The binder covers a mixed surface on a PaaI family thioesterase from a Planctomycetaceae bacterium. A strand with accessible backbone groups lies beside a helix, and together they present a patch suited to nonpolar side chains. Around it lie several acidic residues, the loop following that helix, and both ends of the target chain.

Target sequence: MLHRQVPLLDTLGIEPIEAHKGVARLRMTVDERHLRTLGMLHGGVTATLLDTALGYAVTSLAAEGFHAVTAQLNVNFTRPVSRGEVLEATGLVLHSGSQTAVASGEVRNADGKLIATATGTFLYLRLS

The starting design is a helical minibinder of 66 residues: SNRFMAGLIGYTNEQIIEQAKKDPEFKKKLREALEDFKKNGPESRAAAFLPPDRLERLYEAFKKIQ

Folding the sequences together gives this model.
């Protein structure tokens, strides 16, 4: 396995669905490992899902041998999430420069309700 | 799988082939993904993560190390 695999995706159950042409889609079903007190999805998990979606979207535009490293992530949480809900995250590159990229993203539940939004800035770094 | 393919984004085909030479389990997963691509074309899991023309080149390189 390449050393740059992200074990956190396995730990959280984040499933990449697609990542090409500056767009990424990921899916995650909320279960016990994601919860904070009161049985709600931990905001940090939502932020991880968004960071991953934006990062994959940016990396899909990177030159071969490069990946995206997060320099800034801003997340707005708009709706609580309960155990058993299925979440879909999307990432979209807004701008891709020679050394940096800007992306946006959102998380929605199965009913299409907005759970969170994000913007982020990424640096292109060579994989070694 | 989707996770396997997503993990290849950002690597060169040369890096992917070198890993397949070193790691039999990686090579097996790569073979399965490339065979799915040849069978299903644009609808394959692999094509959701890597461009088809790149997948064709990767497949040709993979055949040389089977």
């Amino acid at each position: 396995m390449l050393h740059r695999q992200v074990p956190l995706l396995d730990t959280l159950g984040i499933e990449p669905i697609e990542a090409h042409k500056g767009v990424a889609r990921l899916r995650m079903t909320v279960d016990e490992r994601h919860l904070r007190t009161l049985g709600m999805l931990h905001g940090g998990v939502t932020a991880t899902l968004l960071d991953t979606a934006l990062g994959y979207a940016v990396t899909s535009l990177a030159a071969e041998g490069f990946h995206a490293v997060t320099a800034q992530l801003n997340v707005n949480f708009t709706r609580p999430v309960s155990r058993g809900e299925v979440l879909e995250a999307t990432g979209l590159v807004l701008h891709s420069g020679s050394q940096t990229a800007v992306a946006s993203g959102e998380v929605r539940n199965a009913d299409g309700k907005l759970i969170a939004t994000a913007t982020g800035t990424f640096l292109y770094l060579r994989l070694s | 799988s989707n996770r396997f393919m997503a993990g290849l984004i950002g690597y060169t085909n040369e890096q992917i082939i070198e890993q397949a030479k070193k790691d039999p389990e990686f090579k097996k997963k790569l073979r399965e993904a490339l065979e799915d691509f040849k069978k299903n074309g644009p609808e394959s899991r692999a094509a959701a993560f890597l461009p088809p023309d790149r997948l064709e080149r990767l497949y040709e390189a993979f055949k040389k190390i089977q």

All structures and changes in binding described here come from computational prediction, with no laboratory measurement. Each variant is made from, and compared with, the best design up to that point, called the baseline.

## Variant 1: I9A/Y11L

The I9A/Y11L mutant is expected to bind the target about as well as the baseline. Both positions lie in the loop after the binder's first helix. Alanine nearly loses the contact I9 makes with target T59, while leucine keeps target L2 but exchanges R4 and L127 for H3. New polar contacts from binder N13 and R57 to target E64 may offset the lost packing. Neither mutation is kept.

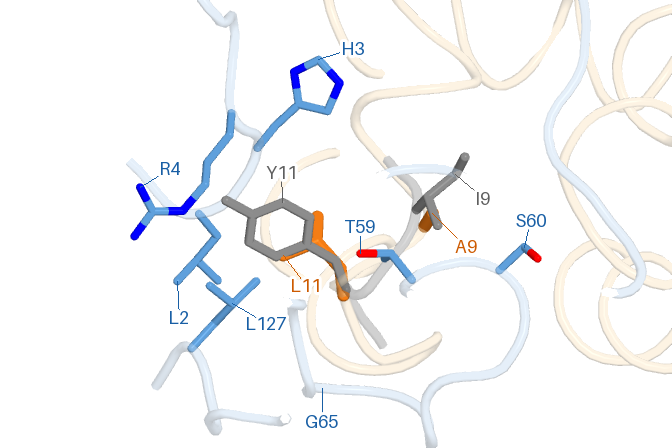
I9A/Y11L near target L2, H3, R4, T59 and L127, with old side chains in gray, new ones in orange and target residues in blue. The close-ups each come from a single predicted structure, whose polar contacts are dashed; the text goes by what most predictions agree on, which may be fewer bonds.

## Variant 2: K29R/R54L

The predicted effect of K29R/R54L on binding is neutral. Position 29, in binder helix 3, makes no consistent target contact with either side chain. In helix 5, leucine cannot form the salt bridge that R54 makes with target E64, but binder R57 takes it up, which may explain the tolerance. The baseline stands.

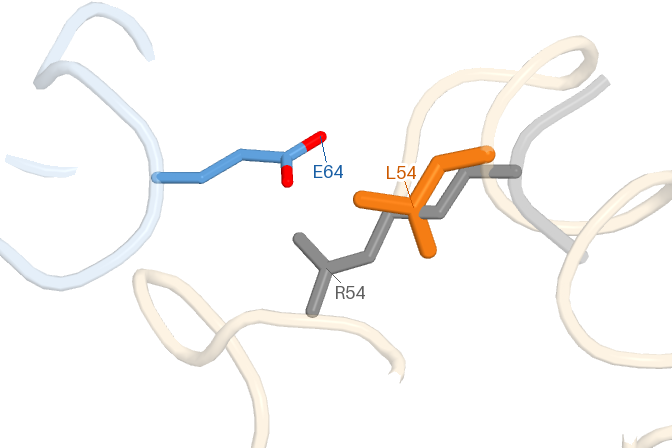
R54L beside target E64.

## Variant 3: Q15A/F49L

Introduced into the baseline, Q15A/F49L impairs modelled binding. Q15, in binder helix 2, only grazes the target, whereas F49, in helix 4, lies along the target strand from P16 to A19. The mutant cannot be placed reliably, so its contacts are unknown. Losing the phenyl ring seems the likelier cause, although this pair does not separate the mutations. Both are discarded.

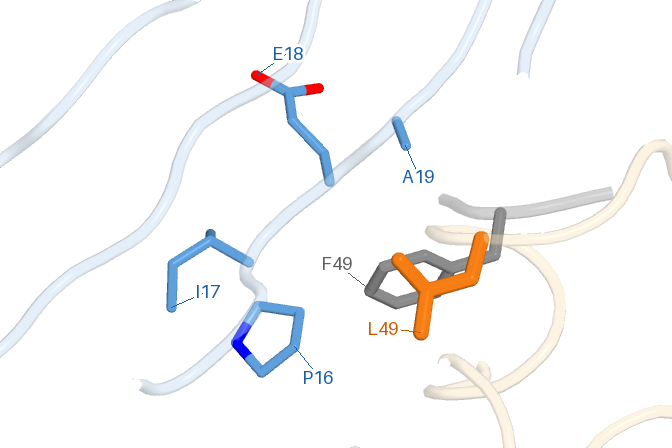
F49L with target P16, I17, E18 and A19.

## Variant 4: A6L/A48N

Prediction places A6L/A48N above the baseline in binding. Both positions keep their partners: residue 6, in binder helix 1, rests against target P16 and Y56, and residue 48, in helix 4, meets target E18 and shares a backbone hydrogen bond with A19. Elsewhere, binder I9 reaches target A19, binder Y11 reaches target Q5, and the backbone of binder A47 bonds to target H20, while binder R3 leaves target P16. Leucine may fill the nonpolar patch better than alanine, but neither mutation can be credited alone. Both enter the baseline.

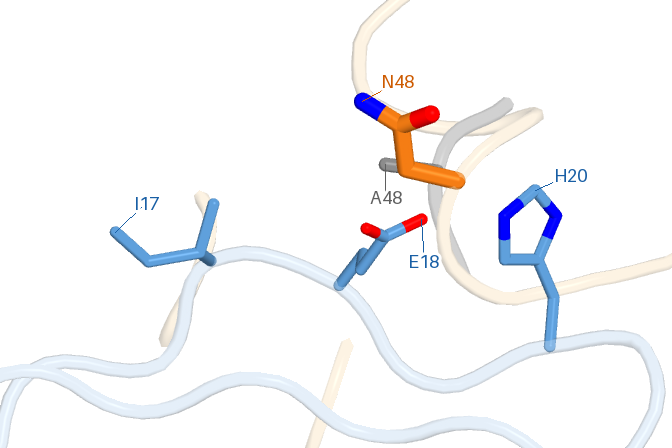
A48N beside target I17, E18 and H20.

## Variant 5: E35D

Judged against the baseline, E35D confers no appreciable change in predicted binding. The mutation shortens an acidic side chain in binder helix 3 that has no lasting contact with the target before or after. It is not retained.

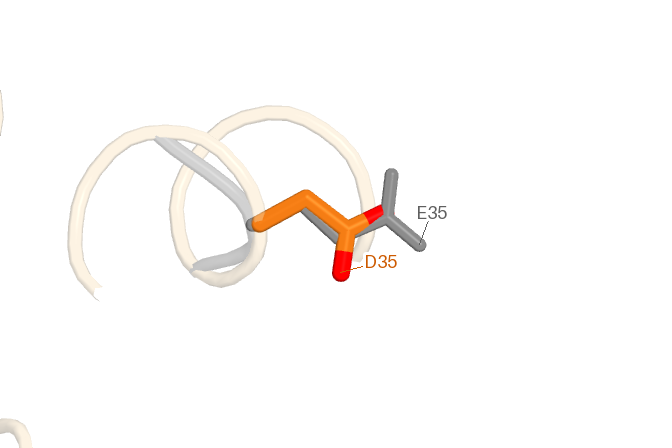
E35D, with no target residue near enough to be drawn.

## Variant 6: Q15L/R54H

With Q15L/R54H in place, computed binding is weaker than for the baseline. Leucine 15 only brushes target L2, while histidine 54, shorter than arginine and mostly uncharged, gives up the salt bridge to target E64. Binder Y11 also loses its hydrogen bond and packing with target Q5. No replacement salt bridge appears, unlike in K29R/R54L, and any of these losses could contribute. The pair is dropped.

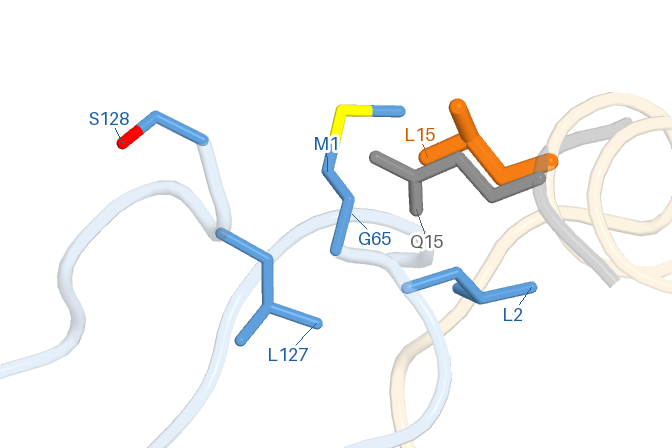
Q15L among target M1, L2, G65, L127 and S128.

## Variant 7: L6I

The L6I mutant is predicted to bind much as the baseline does. Isoleucine keeps target P16 and Y56 and adds A19. Meanwhile binder I9 shifts from target A19 to Y56, and binder F49 loses target P16. The branched isomer appears to redistribute the nonpolar packing without net benefit, and the binder keeps L6.

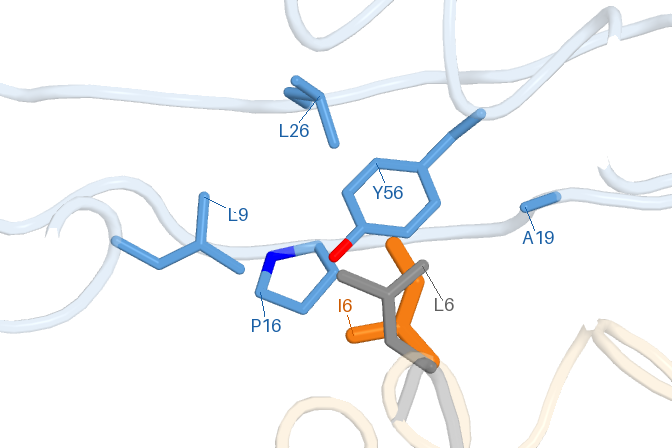
L6I with target L9, P16, A19, L26 and Y56.

## Variant 8: F49L

The computed effect of F49L alone is strongly unfavorable for binding. Phenylalanine spans target P16 to A19, but with leucine no dependable arrangement of the complex emerges. Because leucine is also nonpolar, the result suggests that the strand needs the breadth of a flat ring as well as hydrophobicity. The mutation is rejected.

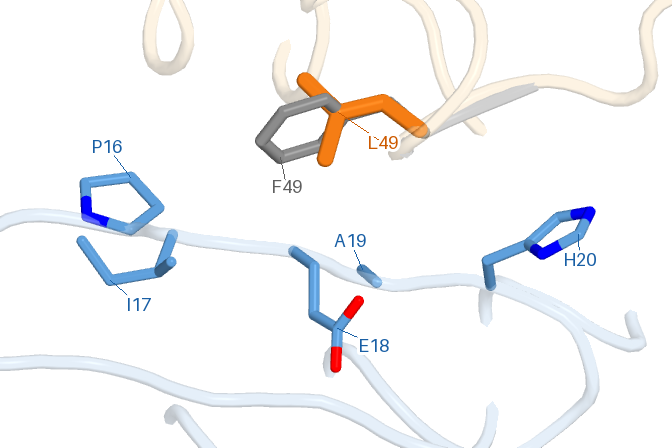
F49L beside the target strand from P16 to H20.

## Variant 9: I16Y/F49M

Swapped into the baseline, I16Y/F49M severely impairs predicted binding. Binder I16, in helix 2, ordinarily touches target L2, and binder F49 covers the strand; the mutant's placement is too uncertain to assign contacts. Flexible methionine may be another poor substitute for the ring, though the bulkier tyrosine could share responsibility. Neither is carried forward.

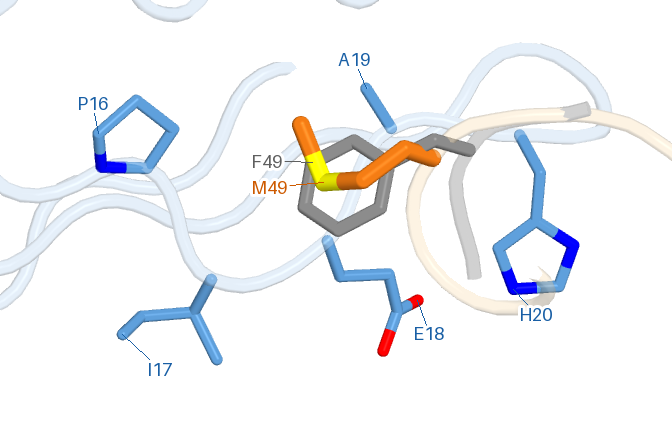
F49M with target residues P16 to H20.

## Variant 10: R3F

Modelling against the target ranks R3F below the baseline. R3, in binder helix 1, forms a salt bridge with target D10, which an uncharged ring cannot reproduce. Losing this pairing is a plausible cause, but the mutant yields no trustworthy complex in which to check it. Arginine stays.

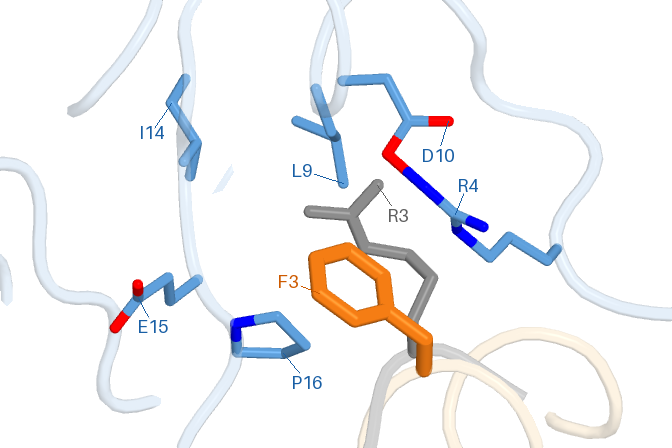
R3F near target R4, L9, D10, I14, E15 and P16.

## Variant 11: L8A

Relative to the baseline, L8A confers diminished binding in the prediction. Neither side chain at this site in binder helix 1 contacts the target consistently. Binder I9 moves from target A19 to Y56, but it does so without penalty in L6I, so the contacts do not explain the result. Leucine, which may support the binder's own fold, is retained.

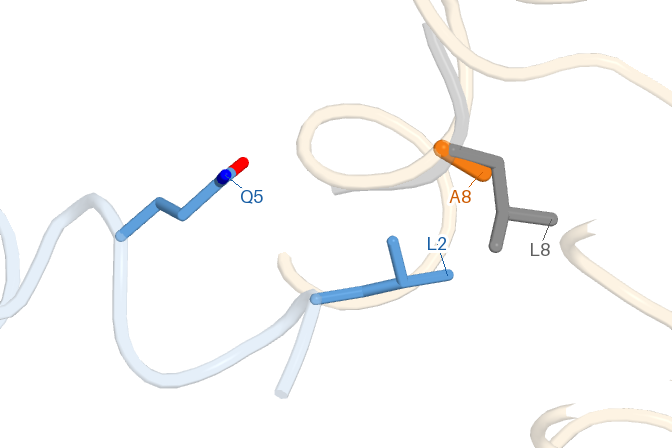
L8A with target L2 and Q5.

## Variant 12: T12S/Q15F

With T12S/Q15F in place, binding is expected to be stronger than for the baseline. Serine loosens the contact between binder loop position 12 and target E64. Phenylalanine settles against target L2 and S128, which glutamine only skims, and binder I9 again moves from target A19 to Y56. A ring bridging the two ends of the target chain could account for the gain, but its contribution is not isolated from that of serine. The double mutant becomes the baseline.

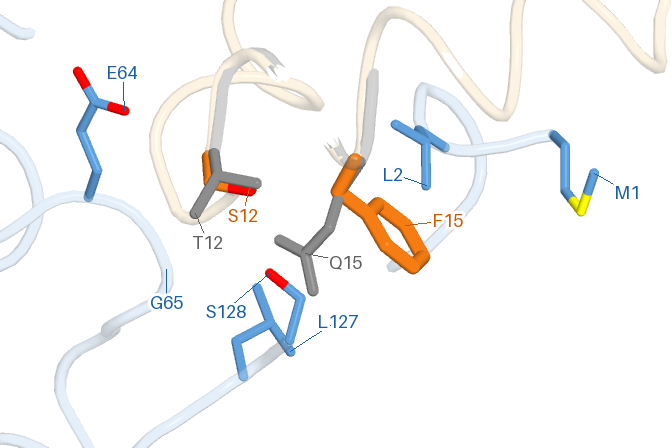
T12S/Q15F among target M1, L2, E64, G65, L127 and S128.

## Variant 13: A47S

The A47S mutant should, by prediction, bind about as the baseline does. This residue in binder helix 4 hydrogen bonds to target H20 through its backbone, an interaction that serine preserves. The added hydroxyl gains no evident partner, and the mutation is set aside.

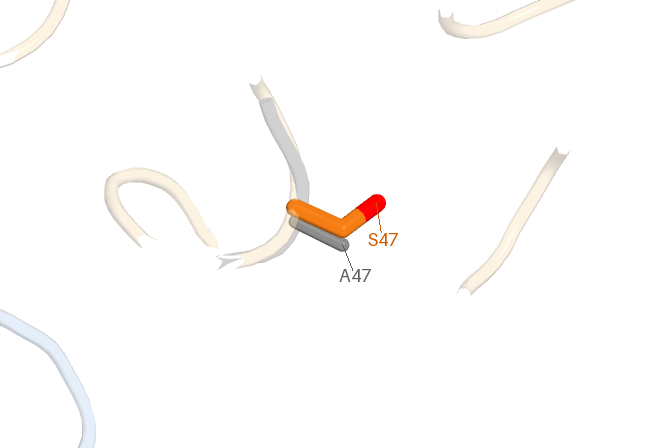
A47S, with no target residue within drawing range.

## Variant 14: I9M

The modelled effect of I9M is strongly favorable for binding. From the binder loop, isoleucine touches target Y56 and T59; methionine keeps both and extends to A19 and S60. Its longer, unbranched chain probably lets it engage strand and helix together, where isoleucine alternates between target A19 and Y56. The gain comes despite the loss of a hydrogen bond from binder K29 to target H3 and of the salt bridge from binder R54 to target E64. I9M joins the baseline.

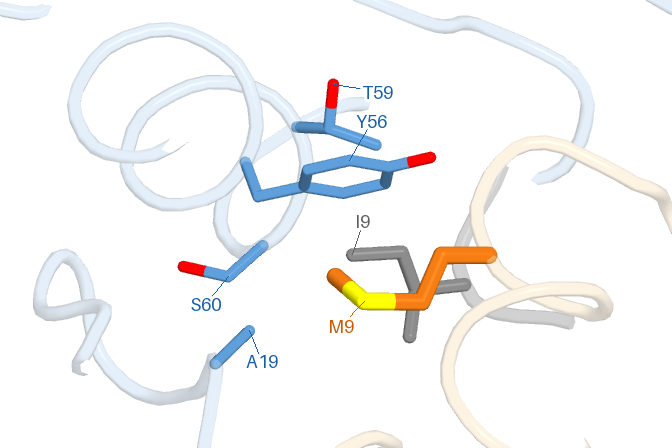
I9M with target A19, Y56, T59 and S60.

## Variant 15: Y11W

Placed in the baseline, Y11W reduces computed binding. Tyrosine in the binder loop touches both ends of the target, at L2 and Q5 and at L127 and S128. Tryptophan keeps only the C-terminal partners, and binder S12 loses its backbone hydrogen bond to target S128. The larger ring seems to fit poorly between the termini, and tyrosine remains.

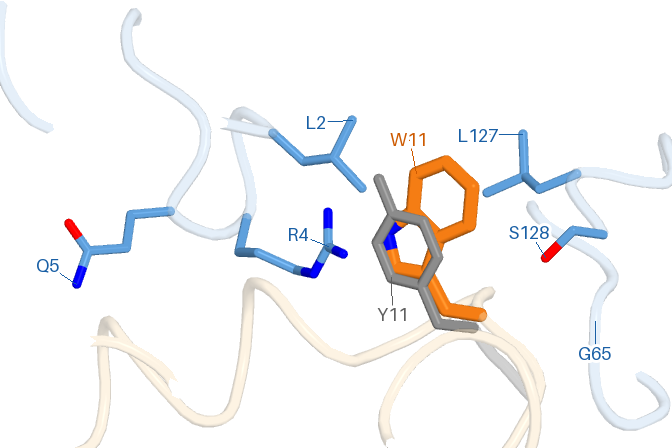
Y11W among target L2, R4, Q5, G65, L127 and S128.

## Variant 16: F49V

Prediction puts F49V far below the baseline in binding. The phenyl ring's contact with target P16 to A19 gives way to a complex with no reliable geometry. Short, branched valine presumably cannot cover this stretch, even with the other improvements present. The mutation is not adopted.

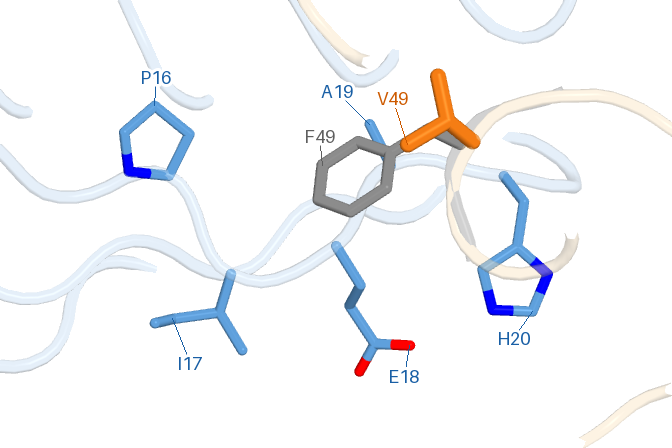
F49V beside target P16, I17, E18, A19 and H20.

## The resulting interface

The best design overall is variant 14, which carries A6L/M9-containing changes amounting to A6L/I9M/T12S/Q15F/A48N. It is predicted to bind far better than the starting design, and its interface is modelled with confidence.

Final sequence: SNRFMLGLMGYSNEFIIEQAKKDPEFKKKLREALEDFKKNGPESRAANFLPPDRLERLYEAFKKIQ

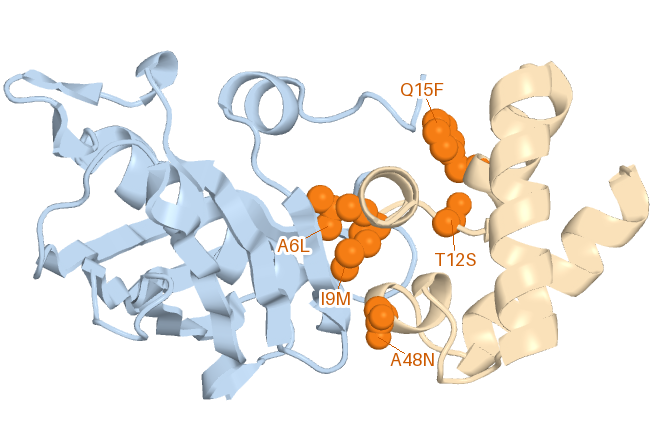
The whole final complex, with the target in pale blue, the binder in pale orange and side chains that differ from the start as orange spheres.

The predictions favor a binder that covers the target's strand and neighboring helix with well-fitted nonpolar side chains. This means phenylalanine at position 49 along target P16 to A19, methionine at 9 between target A19, Y56, T59 and S60, and leucine or isoleucine at 6 against target P16 and Y56. At the target's termini, they favor tyrosine at binder position 11 and phenylalanine at 15, the latter tested only alongside T12S, just as A6L is tested only alongside A48N.

Polar contacts surround this packing. Binder R3 pairs with target D10, and binder R57 takes over the salt bridge to target E64, so a basic residue near each acid appears useful. Binder G10, S12, N13, A47 and N48 contribute hydrogen bonds through their backbones. The predictions argue most strongly against replacing binder F49 with an aliphatic residue. They also disfavor R3F, Y11W, the Q15L/R54H pair, and L8A, even though that leucine makes no steady contact with the target.